# A helical minibinder against a TfoX N-terminal domain

A phenylalanine in a loop of the target, a bacterial TfoX N-terminal domain-containing protein, was the landmark of this binding site. Beside it ran a set of strands rich in methionine and other nonpolar residues, against which a 73-residue minibinder laid its third helix. All structures and binding outcomes described here were computed rather than measured.

Target sequence: MPYNEFLADRVSQFLKEKNVNFFEKKMFGGLCFMVDDKMCVGVNRDEIMARINPDIYQVSLTRKGCKEMNFTGRPMKGFVFLTEEATDLDEDLHHWLNLALEYNPLAKSSKKKTSKN

Starting binder sequence: SFERELYAEYRAVVRDNELTPAEAAEVRRDLGRILARYRSGEGRLTRASVNRIIFFLLLAKAAYLADQREANQ

Predicted starting complex, target first:
Amino acid sequence: MPYNEFLADRVSQFLKEKNVNFFEKKMFGGLCFMVDDKMCVGVNRDEIMARINPDIYQVSLTRKGCKEMNFTGRPMKGFVFLTEEATDLDEDLHHWLNLALEYNPLAKSSKKKTSKN
Amino acid sequence: SFERELYAEYRAVVRDNELTPAEAAEVRRDLGRILARYRSGEGRLTRASVNRIIFFLLLAKAAYLADQREANQ
Repeated sequence: MPYNEFLADRVSQFLKEKNVNFFEKKMFGGLCFMVDDKMCVGVNRDEIMARINPDIYQVSLTRKGCKEMNFTGRPMKGFVFLTEEATDLDEDLHHWLNLALEYNPLAKSSKKKTSKN
Repeated sequence: SFERELYAEYRAVVRDNELTPAEAAEVRRDLGRILARYRSGEGRLTRASVNRIIFFLLLAKAAYLADQREANQ
């Protein structure tokens, strides 16, 4: 089914309050928040994927509702899957969103840089 | 159909993230594994569950591969 619009609104409102420029990208019933042309946070149904600093990946997995993304048997360090338990309280949701925003400037763009000149 | 929609999104991810042929092939293999499980009925995956897995896989994998490229420079 499509992404939870209430959850997505909680994410977008937080980004707006932080004066973050972002755009939304839809596919397969999910919504991805792109910050600085880089994947930052994705929402599908009642779950969130967040791109965080790989250096804190292992400790982050010990928090409630935070899980490895292991769909193919190979984990991707820095990419966490957040269940409802991880995001139900605003305090918990904002923790993850702050971590994703902190990493975003360090994250590599999937696109090669192009000259604007 | 589902397969047509999936292939269209896969191609969009390859294009939008400028994946190399090797990177695109890796993504395609991962998708193939998920589709095989869905078609076989293994794990009793619903269409909604498969869509969710594909969504997260495509987004995370493209970003992850980009991080690996930059680490090699």

In the starting model, that loop residue, target Phe28, lay between binder helices 1 and 3. Helix 3 continued across target Met27, Cys32, Met49, Phe79 and Phe81, while helix 2 reached target Phe71 and Thr72. Each candidate carried one or two substitutions in the binder and was compared with its parent, the best design up to that point.

## Helix 3 on the strands

Leu59Asn and Glu70Ala, made together, were predicted to stabilize the complex. Leu59 had rested against target Met27 and Cys32; the asparagine kept Cys32, reached Met49 and hydrogen-bonded to target Lys25. Position 70 touched target Lys108 before and after. A compact amide may have suited a spot where nonpolar surface met a lysine, but neither substitution was tested alone. Both were carried forward.

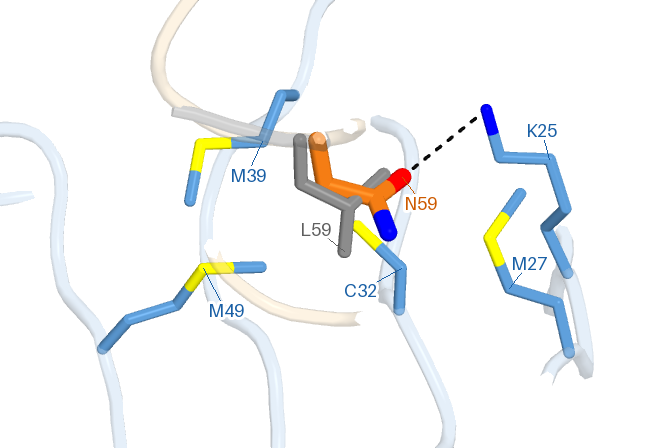
Leu59Asn, with the old side chain in gray, the new one in orange, and target residues including Lys25, Cys32 and Met49 in blue. Throughout, dashed lines are the polar contacts of just the one model drawn; a bond that most other predictions lack is treated as absent in the text.

The predicted effect of Tyr64Lys on binding was neutral. The tyrosine had covered target Met76 and Phe79, whereas the lysine met only Met76. New polar contacts elsewhere, including a salt bridge from binder Asp16 to target Lys25, may have offset the loss. The parent was kept.

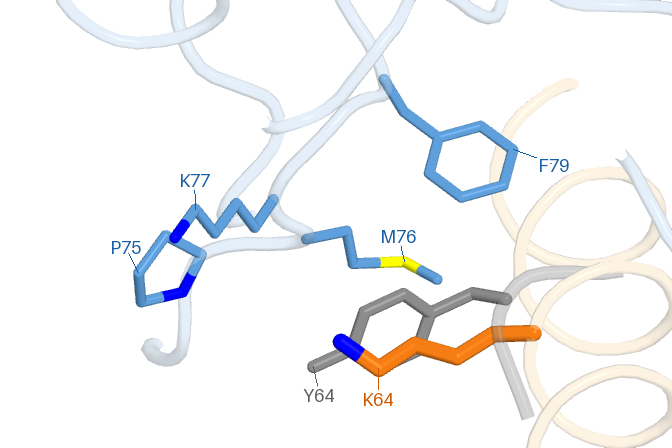
Tyr64Lys beside target Met76 and Phe79.

The Phe56Ala variant was modelled as a stronger binder than its parent. The ring had contacted target Asn44, Met49, Met69, Phe71 and Phe81, and the methyl group retained only Phe71 and Phe81. Touching more residues need not mean fitting better, and the ring may have crowded this part of the interface. This candidate became the parent.

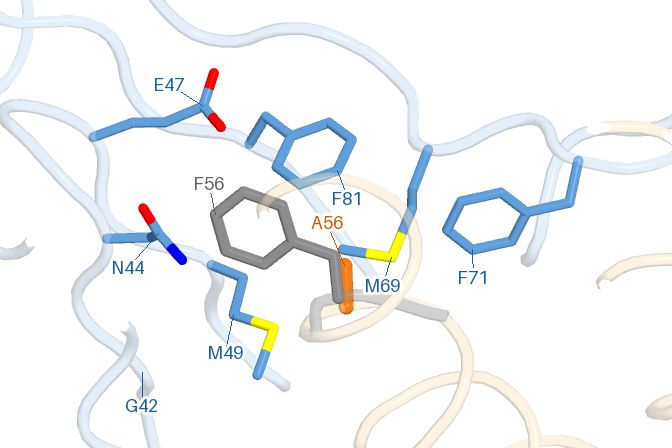
Phe56Ala among target Asn44, Met49, Met69, Phe71 and Phe81.

## The Phe28 loop and the central face

Glu9Ile, in helix 1, was predicted to destabilize the complex. Both side chains lay against target Met27 and Phe28, but binder Glu5 lost touch with Phe28, and binder Asn17 lost a backbone hydrogen bond to target Ser110. The branched isoleucine perhaps changed how the helix was seated. Glu9 stayed.

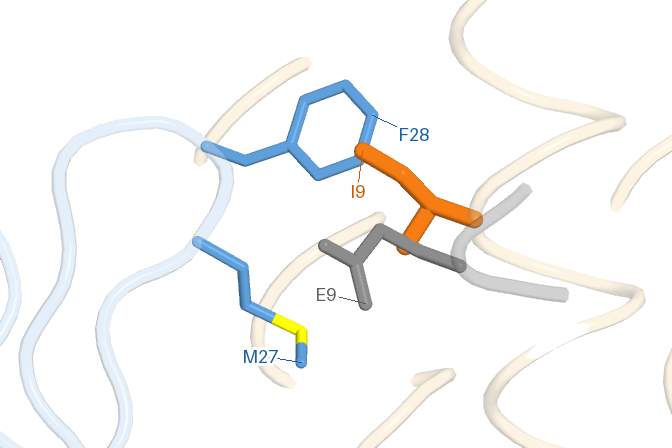
Glu9Ile next to target Met27 and Phe28.

The computed effect of Ala60Lys on binding was strongly negative. This helix 3 alanine had nestled against target Met69 and Phe79, and with lysine the binder could not be placed reliably. A long, charged side chain probably found neither room nor a partner in that nonpolar spot.

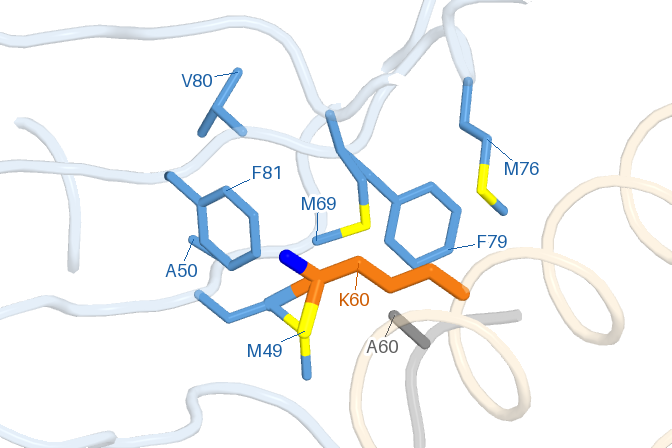
Ala60Lys with target Met49, Met69, Met76 and Phe79.

The Ala63Asp variant was expected to bind more weakly than the parent. Alanine had touched target Phe79; aspartate instead formed a salt bridge with target Arg51 and a hydrogen bond to the backbone of target Met39. Stripping water from a carboxylate is costly, and the new bonds may not have repaid that cost.

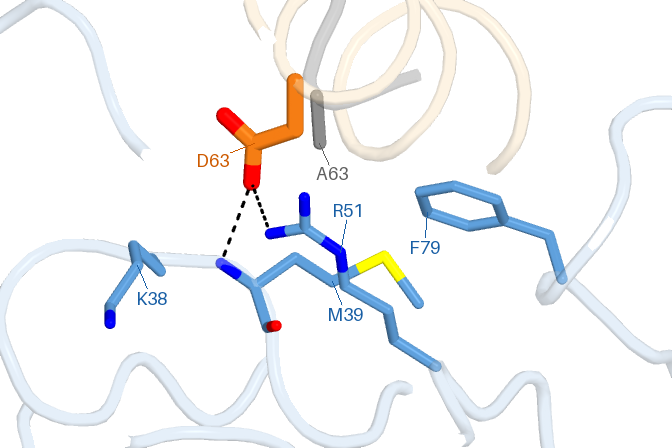
Ala63Asp near target Met39, Arg51 and Phe79.

Phe55Arg greatly destabilized the modelled complex. The phenylalanine had lain across target Met27, Gly30, Leu31, Cys32, Gly42, Asn44 and Met49, where the glycines plausibly left space for a flat ring. Arginine touched only target Phe28, the binder shifted, and its Phe2, Glu5 and Leu6 came away from that residue. The parent was again retained.

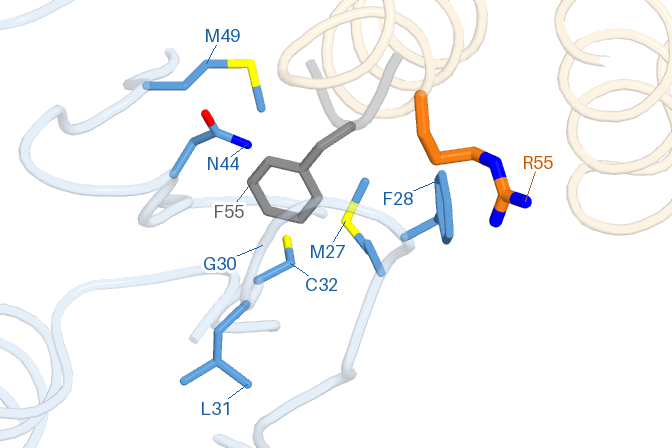
Phe55Arg with target Met27, Phe28, Gly30, Cys32 and Met49.

## The rim of the interface

The predicted effect of Asp30Ala, in helix 2, was neutral. Aspartate had only grazed target Phe71 and Thr72, and alanine still grazed Thr72, so the carboxylate appeared to have contributed little.

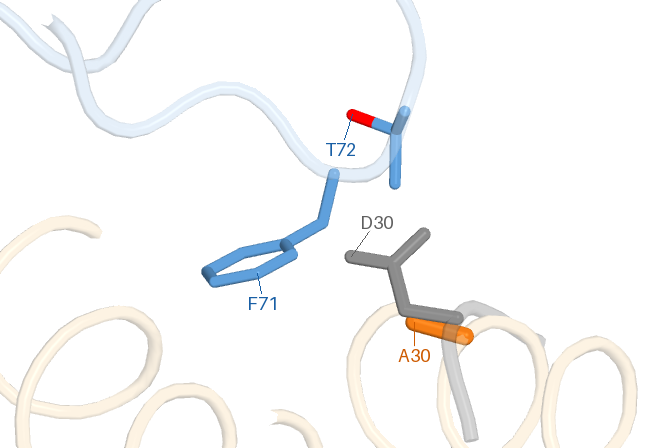
Asp30Ala opposite target Phe71 and Thr72.

The Asp30His variant was about the same as the parent in computed binding. Histidine made fuller contact with target Thr72, but extra packing on this loop brought no evident benefit.

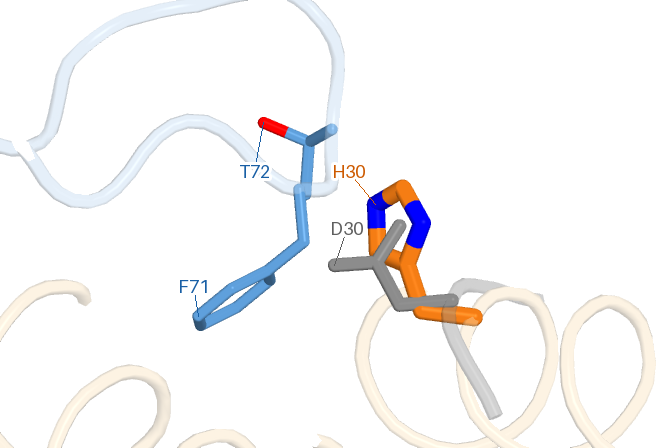
Asp30His beside target Phe71 and Thr72.

Glu18Arg with Asp30Glu left the predicted stability of the complex essentially unchanged. Glu18, in a binder loop, had touched target Ser110 and made a backbone hydrogen bond to it, while arginine found no lasting partner. Glu30 reached target Thr72. Either both changes mattered little or they cancelled, and none of these substitutions at positions 18 and 30 was kept.

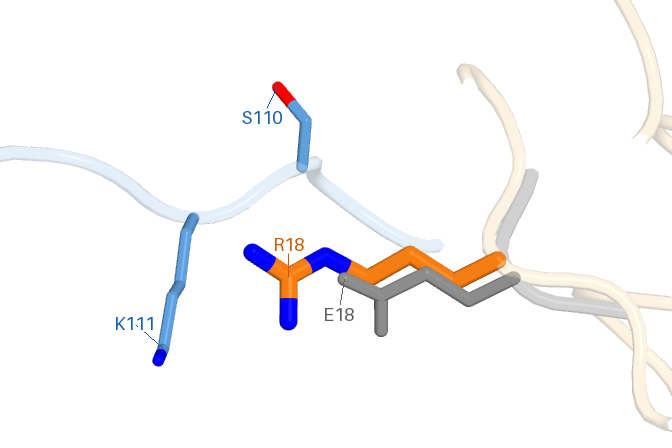
Glu18Arg near target Ser110 and Lys111.

## Around helix 3

The computed effect of Ala62Val on binding was positive. Neither side chain made persistent contact with the target, so direct packing did not explain the gain. Elsewhere, binder Ala60 reached target Met39, and binder Asn17 exchanged its backbone hydrogen bond to target Ser110 for a side-chain bond and packing. The effect may therefore have been indirect. Val62 joined the parent.

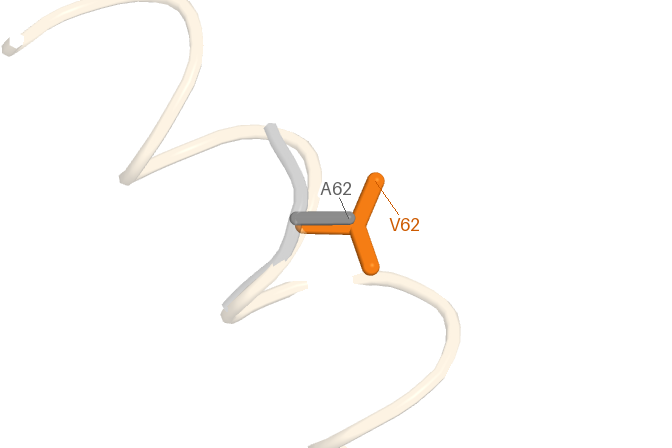
Ala62Val, with no target residue near enough to be drawn.

The variant combining Ala56Arg and Arg69Gln was predicted to be a far weaker binder. Arg56 added target Met49 to alanine's contacts with Phe71 and Phe81, while Gln69 lost arginine's faint contact with target Ser110 and Lys112. Binder Arg52 also gave up its salt bridge to target Glu47 and approached the like-charged target Arg45. Renewed bulk at position 56 would fit the earlier preference for alanine over phenylalanine, although the paired change left the cause uncertain.

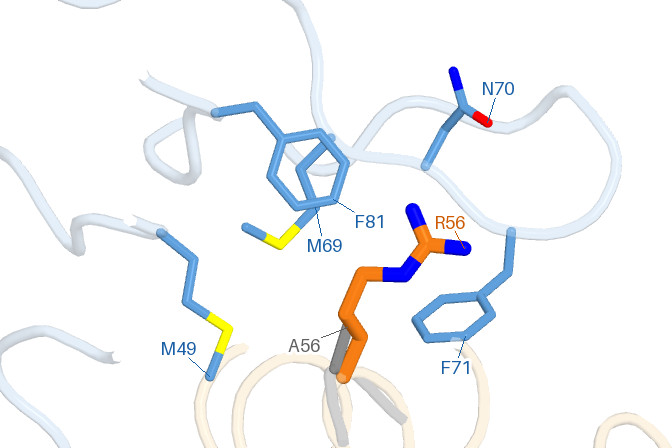
Ala56Arg among target Met49, Phe71 and Phe81.

Arg52Ser left the modelled complex about as stable as before. Arginine had paired with target Glu47 and leaned on target Phe81; serine hydrogen-bonded to target Asn44 instead. One polar interaction seemed able to stand in for another, and the parent kept Arg52.

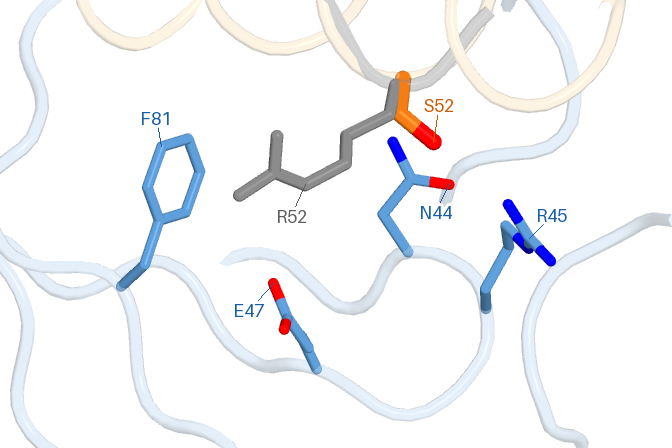
Arg52Ser with target Asn44, Arg45, Glu47 and Phe81.

The joint effect of Phe2Ser and Phe55Ile on predicted binding was strongly negative. Phe2 had touched target Phe28, and Phe55 had covered the surface around target Gly30 and Gly42. Without these rings, no dependable binding arrangement emerged. Isoleucine may have been a poor match for that surface, but its share of the loss could not be separated from that of Ser2.

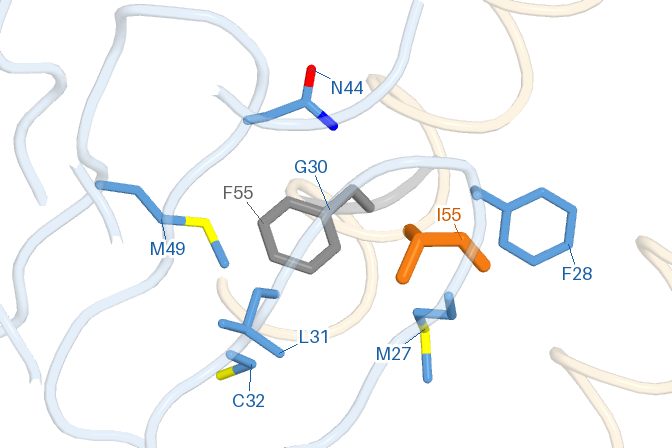
Phe55Ile laid onto the parent's pose, with target Met27, Gly30, Cys32 and Met49.

## Near Lys25 and Ser110

The Asn17Glu variant was computed to bind far more weakly than the parent. Asparagine had rested on target Ser110 and hydrogen-bonded to it; glutamate kept a hydrogen bond there and added a salt bridge to target Lys25. These local contacts did not explain so large a loss. Binder Phe2 and Glu5 did leave target Phe28, suggesting that the new pairing had a price farther along helix 1.

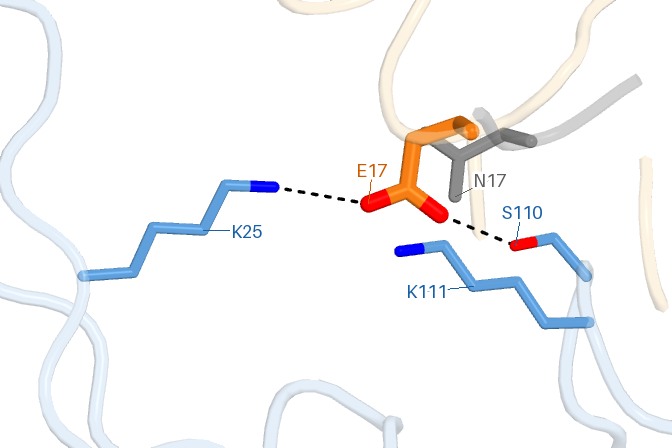
Asn17Glu with target Lys25, Ser110 and Lys111.

Asn59Tyr was predicted to destabilize the complex. Tyrosine kept contact with target Cys32 and Met49 and spread over Lys25, Met27 and Met34, but the hydrogen bond to Lys25 disappeared. Binder Phe55 also lost target Met27, and binder Ala60 lost target Met39. As in the comparison with leucine, a small polar residue appeared the better fit.

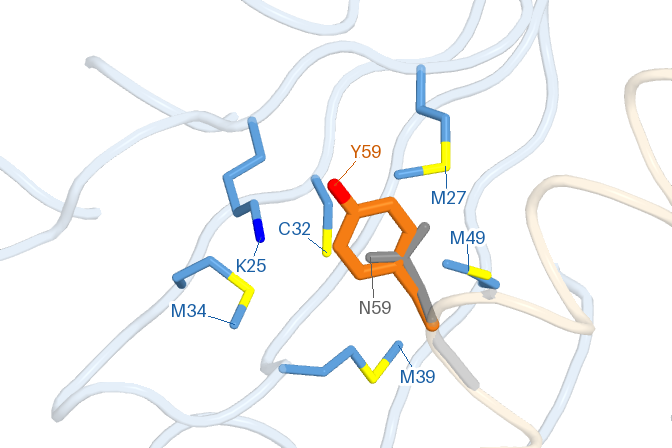
Asn59Tyr among target Lys25, Met27, Cys32, Met34 and Met49.

The modelled effect of Glu18Gly on binding was neutral. In this parent, glutamate merely brushed target Lys112, and glycine brushed target Ser110. This agreed with the tolerance of arginine at the same loop position, and the parent stood.

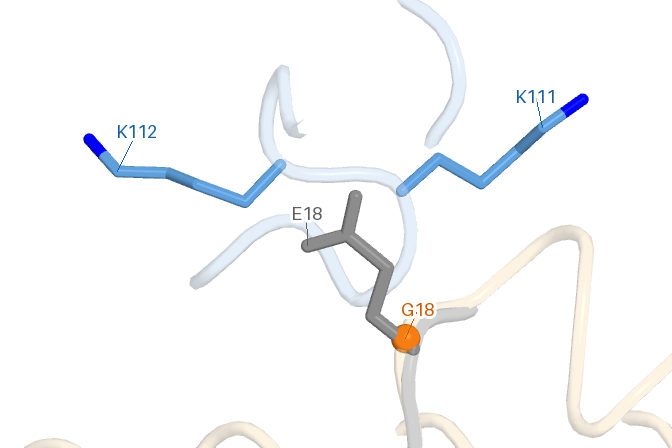
Glu18Gly near target Lys111 and Lys112.

## The glycine surface and its neighboring loop

The variant carrying Phe55Tyr and Lys61Val was expected to be a far weaker binder. Tyrosine hydrogen-bonded to the backbone of target Leu31 and Val43, but lacked phenylalanine's contacts with target Met27 and Cys32. Position 61 touched target Met76 in both designs. The hydroxyl may have drawn the ring out of its best position, though Val61 could also have contributed.

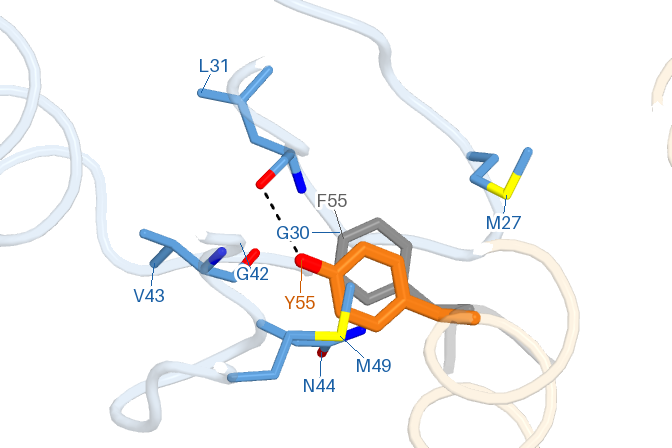
Phe55Tyr with target Gly30, Leu31, Gly42 and Val43.

Asp30Glu with Ile54Val was predicted to destabilize the complex severely. Position 30 still only skimmed target Thr72, and valine, like isoleucine, touched target Phe28. Contacts around that ring rearranged, however, as binder Phe2 and Glu5 left it and binder Val13 arrived. Because Asp30Glu had been tolerated in an earlier pair, the shorter side chain at position 54 was the likelier cause, but it was never tested alone. Neither substitution was kept.

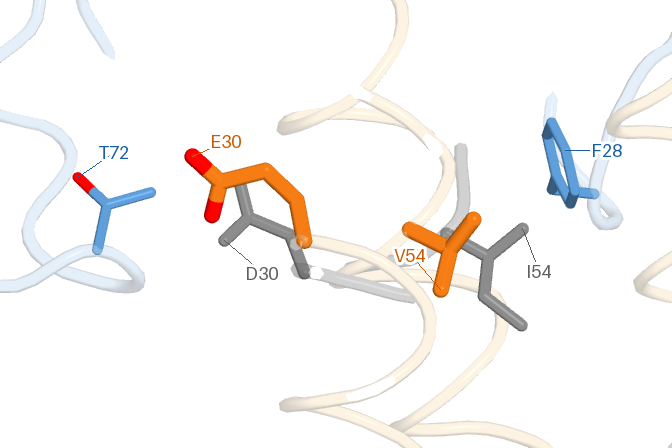
Ile54Val and Asp30Glu with target Phe28 and Thr72.

## What the target asked of a binder

The best design overall carried Phe56Ala, Leu59Asn, Ala62Val and Glu70Ala. It was predicted to bind far better than the starting design, and its interface was modelled with confidence.

Final binder sequence: SFERELYAEYRAVVRDNELTPAEAAEVRRDLGRILARYRSGEGRLTRASVNRIIFALLNAKVAYLADQRAANQ

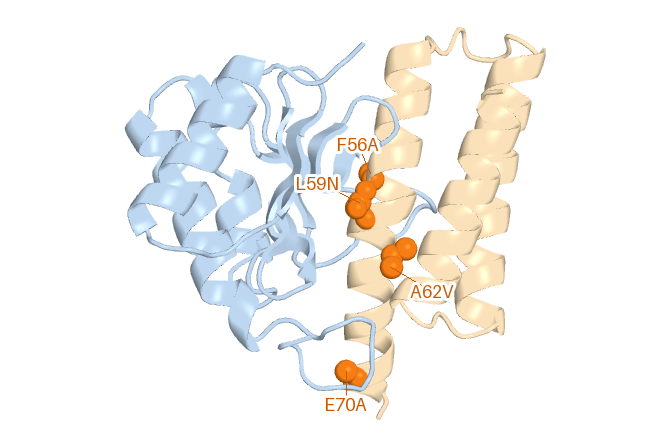
The whole final complex, with the target in pale blue, the binder in pale orange and the side chains that differ from the start as orange spheres.

The predictions favored an interface built on binder helix 3, with Phe55 lying over target Gly30 and Gly42; every candidate that replaced it fared far worse. They favored alanine at binder positions 56, 60 and 63, facing the target's aromatic and methionine side chains, a compact polar Asn59 within reach of target Lys25, and valine at position 62, away from direct contact. Target Phe28 was enclosed by binder Phe2, Glu5, Leu6, Glu9, Asn51, Ile54 and Leu58, while binder Asn17 bonded to target Ser110. Binder Asp67 paired with target Arg51, although it was never varied.

Binder positions 18, 30, 52 and 64 appeared to leave room for change. The predictions disfavored bulk or charge in place of the central alanines, glutamate at position 17, and substitutions that drew both Phe2 and Glu5 of the binder off target Phe28. An added salt bridge or hydrogen bond was generally a poor trade for nonpolar packing that already fitted.